The site on the hypersensitive response-inducing protein from Sordariomycetes posed a problem of mixed chemistry. Its strands and loops placed aromatic rings among small polar side chains, charged groups and exposed backbone, and a helical minibinder of 83 residues had to fit against this uneven surface. All structures and binding effects here were computed, not measured, and may be mistaken.

Target sequence: MQFSAAILAVAAASMASAEAVFKISGFSASCIPHSAQCVYEFGALKPGTMQTEPQPCRAQVVGTDGTLPEIAQGTCGDSTSLSFTVTKADGGLVFAINERFTPSSVQTSKHTIPAAELEMQQTGASSQQVYKGPAAFDTEF

Starting binder: SREKIARLLAESFRMIAENREDLSEKQIMNFESNLNSIRRYFEENPDASEELQKQVVRFLEEYSALIRRRIRAGRAARAAAAQ

In silico complex, binder last:
Amino acid sequence: MQFSAAILAVAAASMASAEAVFKISGFSASCIPHSAQCVYEFGALKPGTMQTEPQPCRAQVVGTDGTLPEIAQGTCGDSTSLSFTVTKADGGLVFAINERFTPSSVQTSKHTIPAAELEMQQTGASSQQVYKGPAAFDTEF
Amino acid sequence: SREKIARLLAESFRMIAENREDLSEKQIMNFESNLNSIRRYFEENPDASEELQKQVVRFLEEYSALIRRRIRAGRAARAAAAQ
């Protein structure tokens, strides 16, 4: 039972890697000490394309309580087809990349950031949340 | 071109149908939903611009590569589990 589950977990990890819709790199997210501002930044690369450099994506917004805020529509440079969202869930965040492929159709793929990868830091009287997880991860259906 | 879009759609649907054992139900639903959305869009928009058609061709070529990658991974996972 345990041995079979371990084998399936290895196979699932391999399939999860092959299931990447986008490869996210350089992911950073933090609320700035002594500021109302929080910033998300990362690069997005679509596997199997001629793309050699990740598309830069960024959102800078006002956070009201020092925690990383939700993002309704984050931008990816001047791309008209690529955007991202961030929603709060279970003390963590759900990150999603959205690719518009017809005027009426969008492909969405996600990665869940667990609460354990978010850290509240104290800087003097300022308390702010910082992302401490892997800088690289994949999105999946 | 509209003919290339139709051909790529047919090839993608055939690839999924012929390799269902290597894909999960969720993967199949996602792939077919997006492929059907493309087919439906062009049925409803016969005057779609040439630029949009080129954009969709590029997306379908990339999507076909994704489908093939997922099929290969599923086949490899089944082969590994059989050992």

The starting design faced the target with its second and third helices and served as the initial lead. Each variant was made from the current lead and compared with it.

## Ile38 to Thr

Binder Ile38, on helix 2, packed against target Phe101. The Thr variant was predicted to be a worse binder than the current lead. Thr only grazed target Phe101 and Thr102, and binder Ala77 lost target Met15, although binder Arg70 gained a salt bridge to target Glu19. A smaller, partly polar side chain probably covered the ring less well.

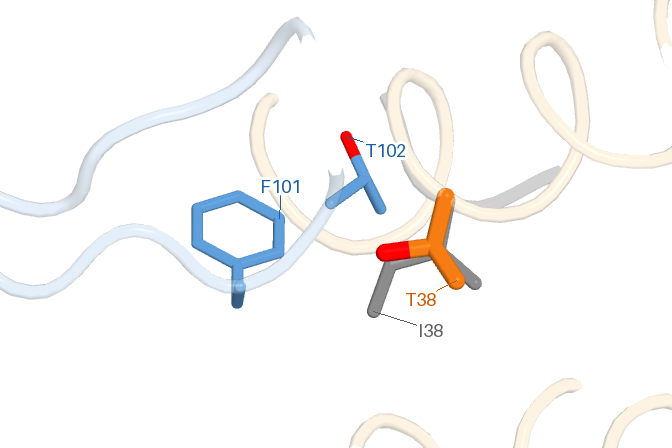
Binder Ile38 to Thr beside target Phe101 and Thr102, with the old side chain gray, the new one orange and target residues blue. In every panel, a dashed line is a polar contact in that particular model; a bond that most other predictions lack is treated as absent in the text.

## Ile38 to Val

The same Ile38, resting on target Phe101, was shortened to Val. This left predicted binding about where it was. Val still packed on the ring, though binder Ala77 again lost target Met15. Val and Thr are similar in shape, so nonpolar character seemed to matter more here than length.

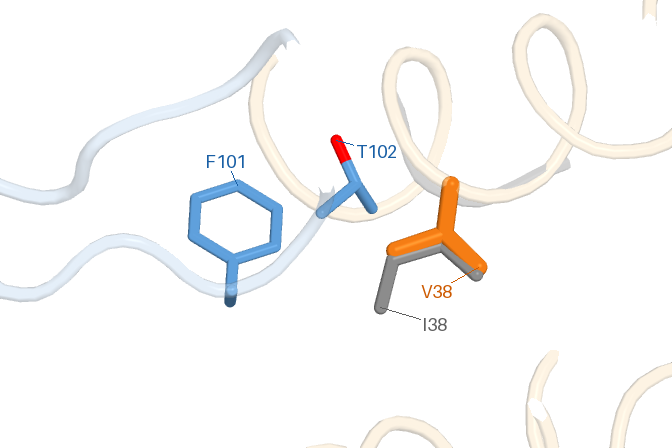
Binder Ile38 to Val beside target Phe101 and Thr102.

## Phe59 to Ile

Binder Phe59, on helix 3, lay against target Glu99 and Phe101. With Ile in its place, computed affinity turned out much lower. No reliable bound arrangement emerged. Ile is hydrophobic too, but it probably could not reproduce the reach and flat face of the ring.

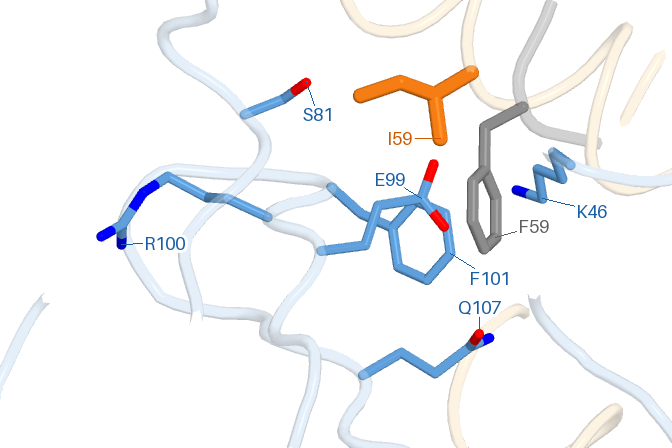
Binder Phe59 to Ile, with target Lys46, Glu99, Arg100 and Phe101 among the residues drawn.

## Ile38 to Asn

Asn replaced binder Ile38 at its contact with target Phe101. The modelled result was a large loss relative to the current lead, and the binder could not be placed with confidence. Taken with Val and Thr, this suggested that the position tolerated a side chain less as it became more polar.

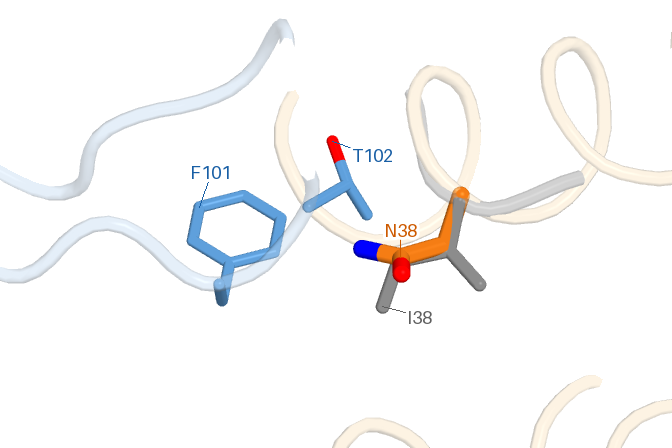
Binder Ile38 to Asn, laid onto the lead's pose, near target Phe101 and Thr102.

## Glu62 to Tyr

Binder Glu62, on helix 3, touched target Thr49 and formed a salt bridge with target Lys46, while sitting near the like charge of target Glu99. The Tyr variant was expected to bind less well than the current lead. Tyr packed on Lys46 and Thr49, but the salt bridge was gone, as was the hydrogen bond from binder Arg69 to the backbone of target Ala20. Those losses may have outweighed any relief from repulsion.

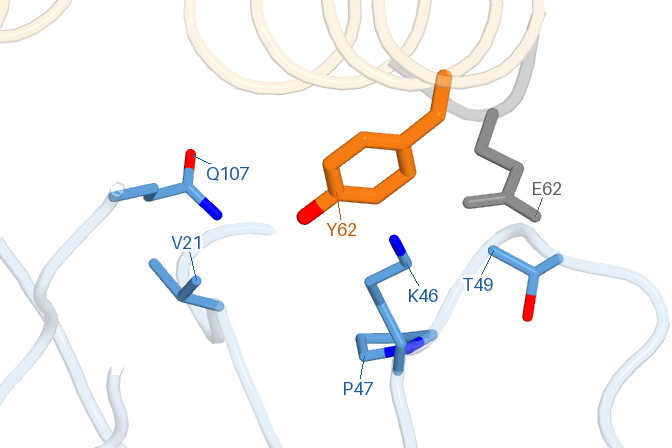
Binder Glu62 to Tyr near target Lys46, Pro47 and Thr49.

## Lys26 to His

Binder Lys26, on helix 2, hydrogen-bonded to the backbone of Phe141, the target's C-terminal residue. Mutation to His pushed predicted binding neither up nor down. His packed on Phe141 instead, and binder Asn34 gained a hydrogen bond to target Gln107. The new contacts apparently made up for the old one.

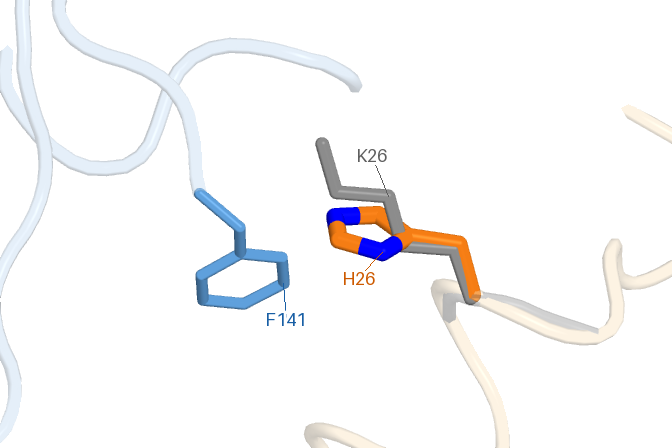
Binder Lys26 to His at target Phe141, with the old binder laid onto the new pose.

## Phe59 to Val

Binder Phe59, which covered target Glu99 and Phe101, was cut down to Val. Predicted affinity came out far lower, with no dependable model of the complex. As with Ile, a short branched side chain probably left the ring's space unfilled.

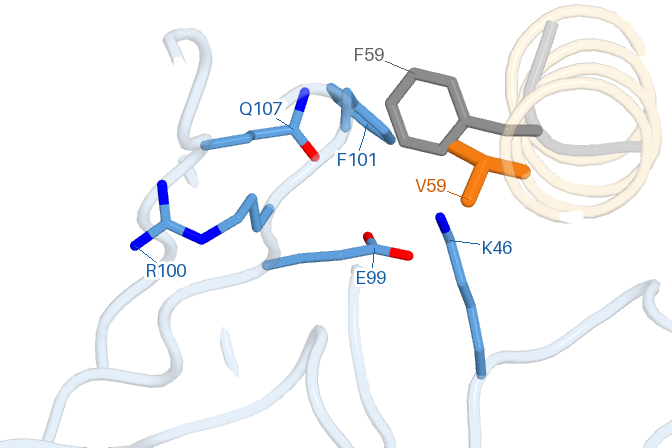
Binder Phe59 to Val near target Lys46, Glu99, Arg100, Phe101 and Gln107.

## Tyr41 to Ser

Binder Tyr41, on helix 2, packed on target Thr102 and Pro103. For the Ser variant, the calculation gave a steep drop from the current lead. Its position on the target was unresolved. Aromatic rings stack well against proline, and Ser was presumably too small to replace that surface.

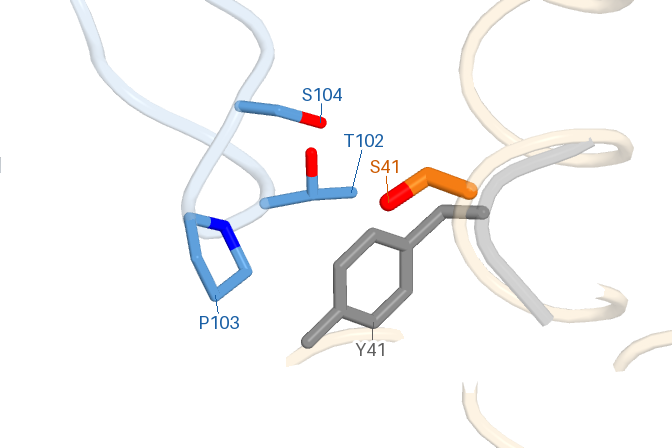
Binder Tyr41 to Ser, laid onto the lead's pose, by target Thr102, Pro103 and Ser104.

## Ser37 to Thr

Binder Ser37, on helix 2, only brushed target Ser105. The Thr variant was predicted to be a far worse binder than the current lead, and it found no convincing placement. So light a contact did not explain the loss, though the added methyl may have crowded the interface or strained the helix.

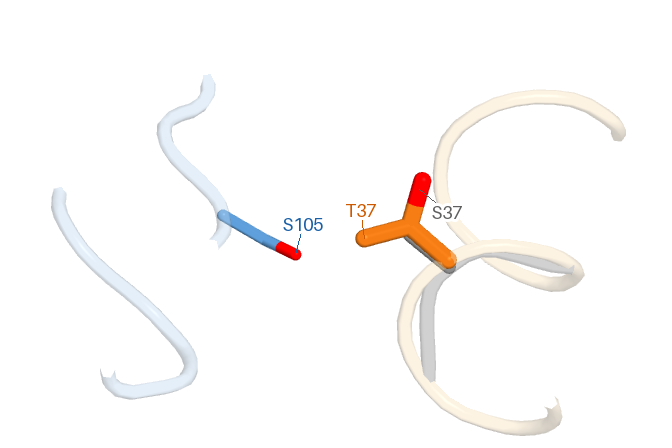
Binder Ser37 to Thr, laid onto the lead's pose, next to target Ser105.

## Ala77 to Phe

Binder Ala77, near the end of helix 3, rested on target Met15. Introducing Phe made little difference to computed binding. The ring also packed on Met15, so extra hydrophobic bulk at this outlying contact seemed to add little.

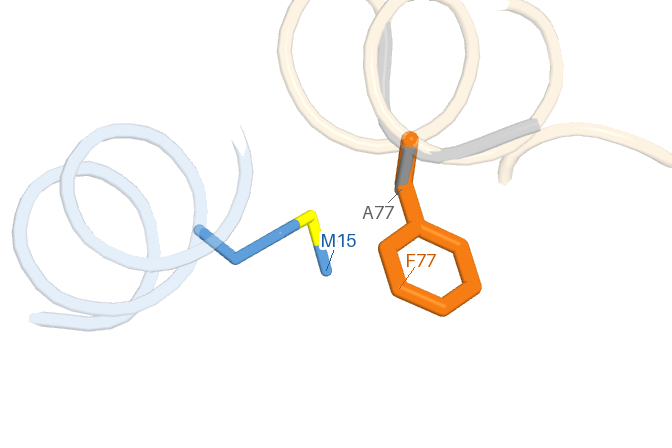
Binder Ala77 to Phe at target Met15, with the old binder laid onto the new pose.

## Ala73 to Ser

Binder Ala73, on helix 3, lightly touched target Met15 and Ala18. After mutation to Ser, expected affinity was essentially unchanged. Ser skimmed target Ala18 and Glu19, and binder Ala77 lost target Met15. These peripheral contacts probably contributed little.

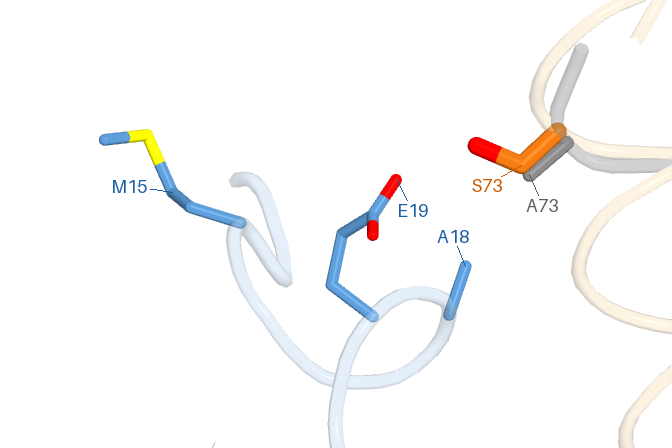
Binder Ala73 to Ser near target Met15, Ala18 and Glu19.

## Val56 to Arg

Binder Val56, on helix 3, made glancing contact with target Phe101 and Thr102. Modelling the Arg variant gave a large loss against the current lead. No trustworthy complex was obtained. A long, charged side chain was probably hard to accommodate beside the nonpolar packing around Phe101.

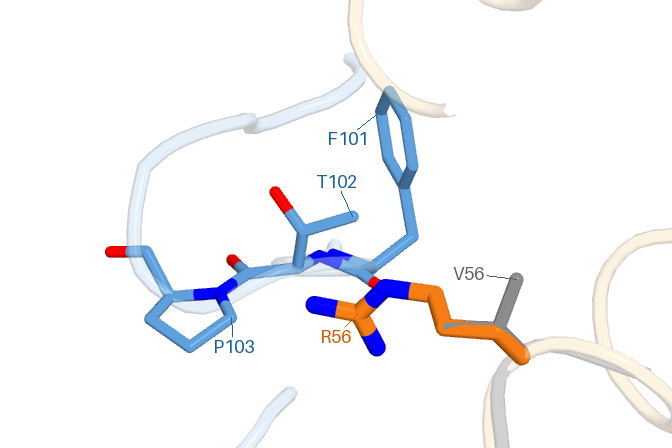
Binder Val56 to Arg, laid onto the lead's pose, near target Phe101, Thr102 and Pro103.

## Arg69 to Lys

Binder Arg69, on helix 3, hydrogen-bonded to the backbone of target Ala18 and Ala20. The Lys variant was computed to bind much more weakly than the current lead. Lys lost those bonds and only grazed target Pro47 and Gly48. Because the charge was retained, the reach and branched hydrogen-bond donors of Arg were the likelier requirement.

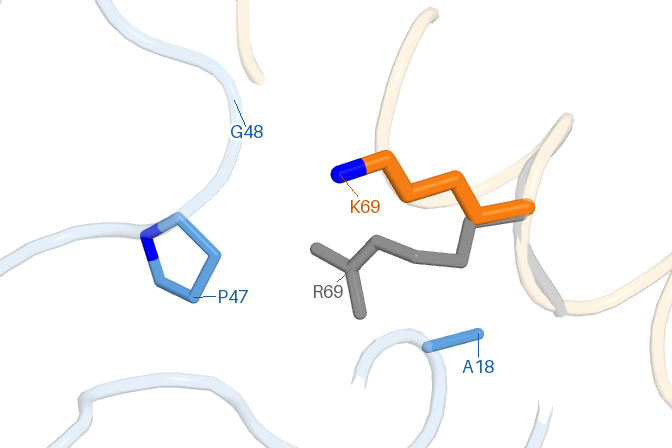
Binder Arg69 to Lys near target Ala18, Pro47 and Gly48, with the old binder laid onto the new pose.

## Arg70 to Glu

Binder Arg70, on helix 3, hydrogen-bonded to the backbone of target Ala18 and Glu19 and packed on Glu19. Reversing its charge with Glu hardly moved predicted binding. Glu made no lasting target contact, and the binder sat differently. The Arg contacts therefore looked dispensable, although the altered pose clouded the comparison.

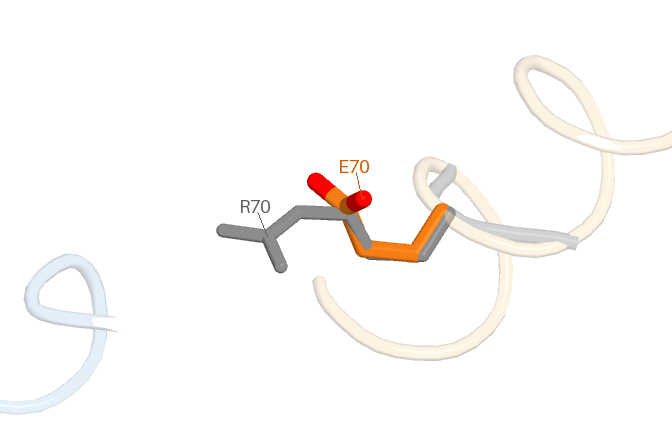
Binder Arg70 to Glu, with the old binder laid onto the new pose and no target residue near enough to draw.

## Leu66 to Val

Binder Leu66, on helix 3, was in marginal contact with target Ala20 and Phe141. With Val, modelled affinity turned out far lower, and the binding mode was uncertain. The contacts offered little explanation, but Val is shorter and less suited to helices, and may have loosened the binder's own structure.

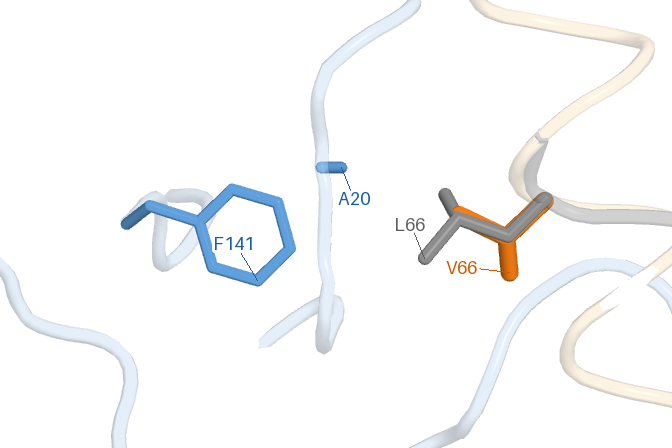
Binder Leu66 to Val, laid onto the lead's pose, near target Ala20 and Phe141.

## Arg70 to Phe

Phe replaced binder Arg70, which lay on target Glu19 and bonded to the backbone there and at Ala18. The predicted result was a gain over the current lead. The ring packed on target Glu19 and Phe141 without those hydrogen bonds. It probably buried nonpolar surface that neither Arg nor Glu had used. This variant became the current lead.

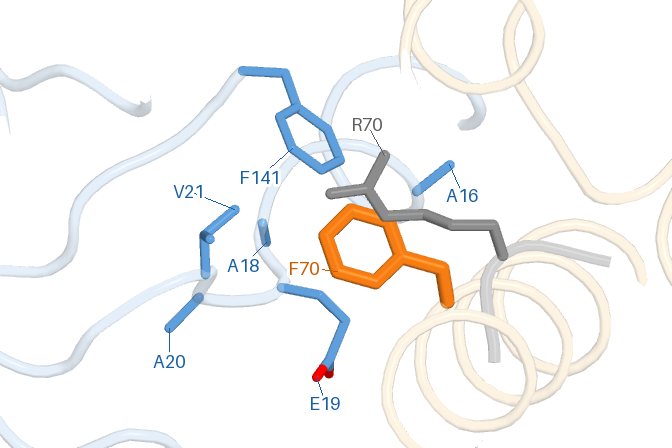
Binder Arg70 to Phe among target Ala18, Glu19, Ala20 and Phe141.

## Asn34 to Leu

Binder Asn34, on helix 2, packed on target Phe101. The Leu variant was predicted to be a far better binder than the current lead. Leu packed on target Phe101, Ser105 and Gln107, and the pose shifted. Binder Lys26 gained packing on target Phe141, the backbone of binder Asn30 bonded to target Gln107, and binder Ser37 bonded to the backbone of target Ser104. Packing was lost from binder Ser37, Phe59 and Glu62 to target Phe101, Glu99 and Lys46, respectively.

Replacing an amide with a nonpolar, helix-favoring side chain probably suited the aromatic neighbor and seated helix 2 better. This variant, carrying Leu34 and Phe70, became the current lead.

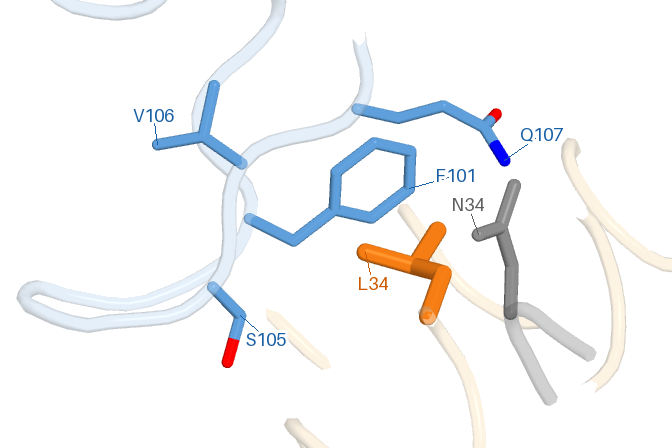
Binder Asn34 to Leu against target Phe101, Ser105, Val106 and Gln107.

## Ile67 to Leu

Binder Ile67, on helix 3, had no persistent contact with the target. Changing it to Leu pushed computed binding sharply downward, leaving no credible docked structure. Interface contacts could not account for this, though the different branching may have disturbed packing within the binder.

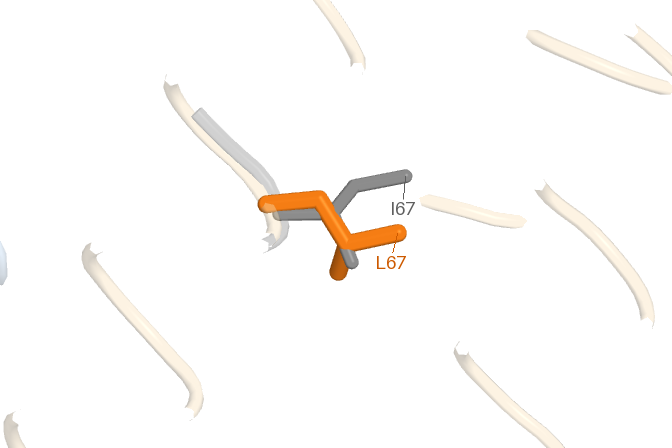
Binder Ile67 to Leu, laid onto the lead's pose, with no target residue near enough to draw.

## Asn30 to Thr

Binder Asn30, on helix 2, packed on target Phe141 and hydrogen-bonded through its own backbone to target Gln107. Predicted affinity with Thr was much lower, and the complex could not be modelled confidently. Thr has the same backbone, so its branching close to the main chain may have spoiled the local fit.

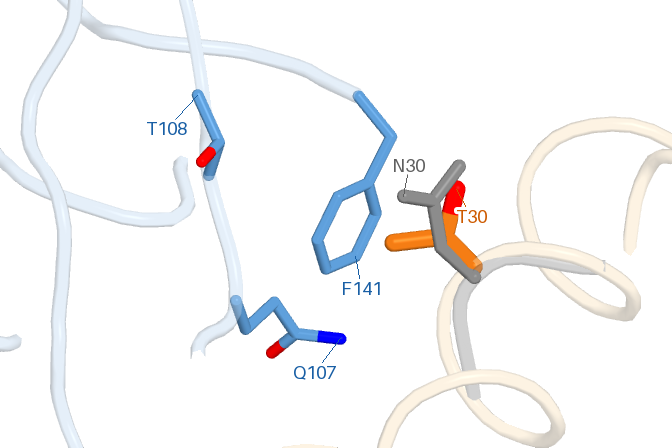
Binder Asn30 to Thr, laid onto the lead's pose, near target Gln107, Thr108 and Phe141.

## What the predictions favored

The best design carried Arg70 to Phe and Asn34 to Leu. It was predicted to bind far better than the start, with a confidently modelled interface.

Final binder: SREKIARLLAESFRMIAENREDLSEKQIMNFESLLNSIRRYFEENPDASEELQKQVVRFLEEYSALIRRFIRAGRAARAAAAQ

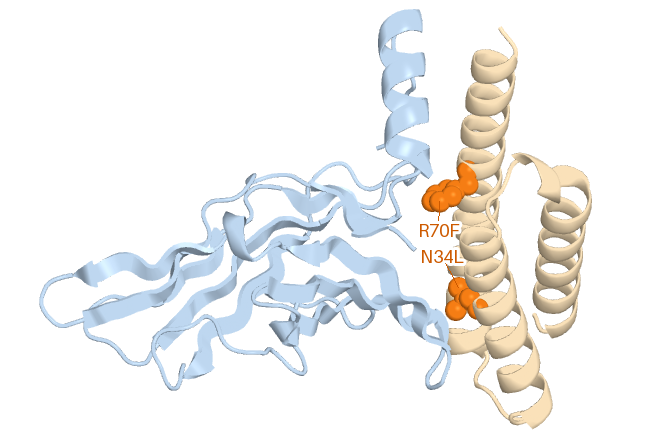
The final complex, with the target pale blue, the binder pale orange and the side chains that differ from the start as orange spheres.

The predictions favored nonpolar cover for the target's Phe101 and Phe141. Around Phe101, that meant binder Leu34, Ile or Val at 38, and an aromatic ring at 59, with binder Tyr63 also packing there and bonding to target Gln107. Binder Tyr41 and Leu52 covered target Pro103, while binder Asn30, Phe31 and Phe70 lay against target Phe141.

Among the polar positions, the models preferred binder Arg69 for the backbone of target Ala20, and a small Ser37 beside target Ser104 and Ser105. Glu was preferred to Tyr at binder position 62, though this was tested before the pose shifted. Binder positions 26, 73 and 77 tolerated the mutations tried.

The predictions argued against polar side chains at binder positions 34 and 38, Arg at 56, and shrinking the rings at 41 and 59. They also warned against seemingly conservative swaps at 30, 37, 66, 67 and 69, where exact shape appeared to matter even for residues with little or no target contact.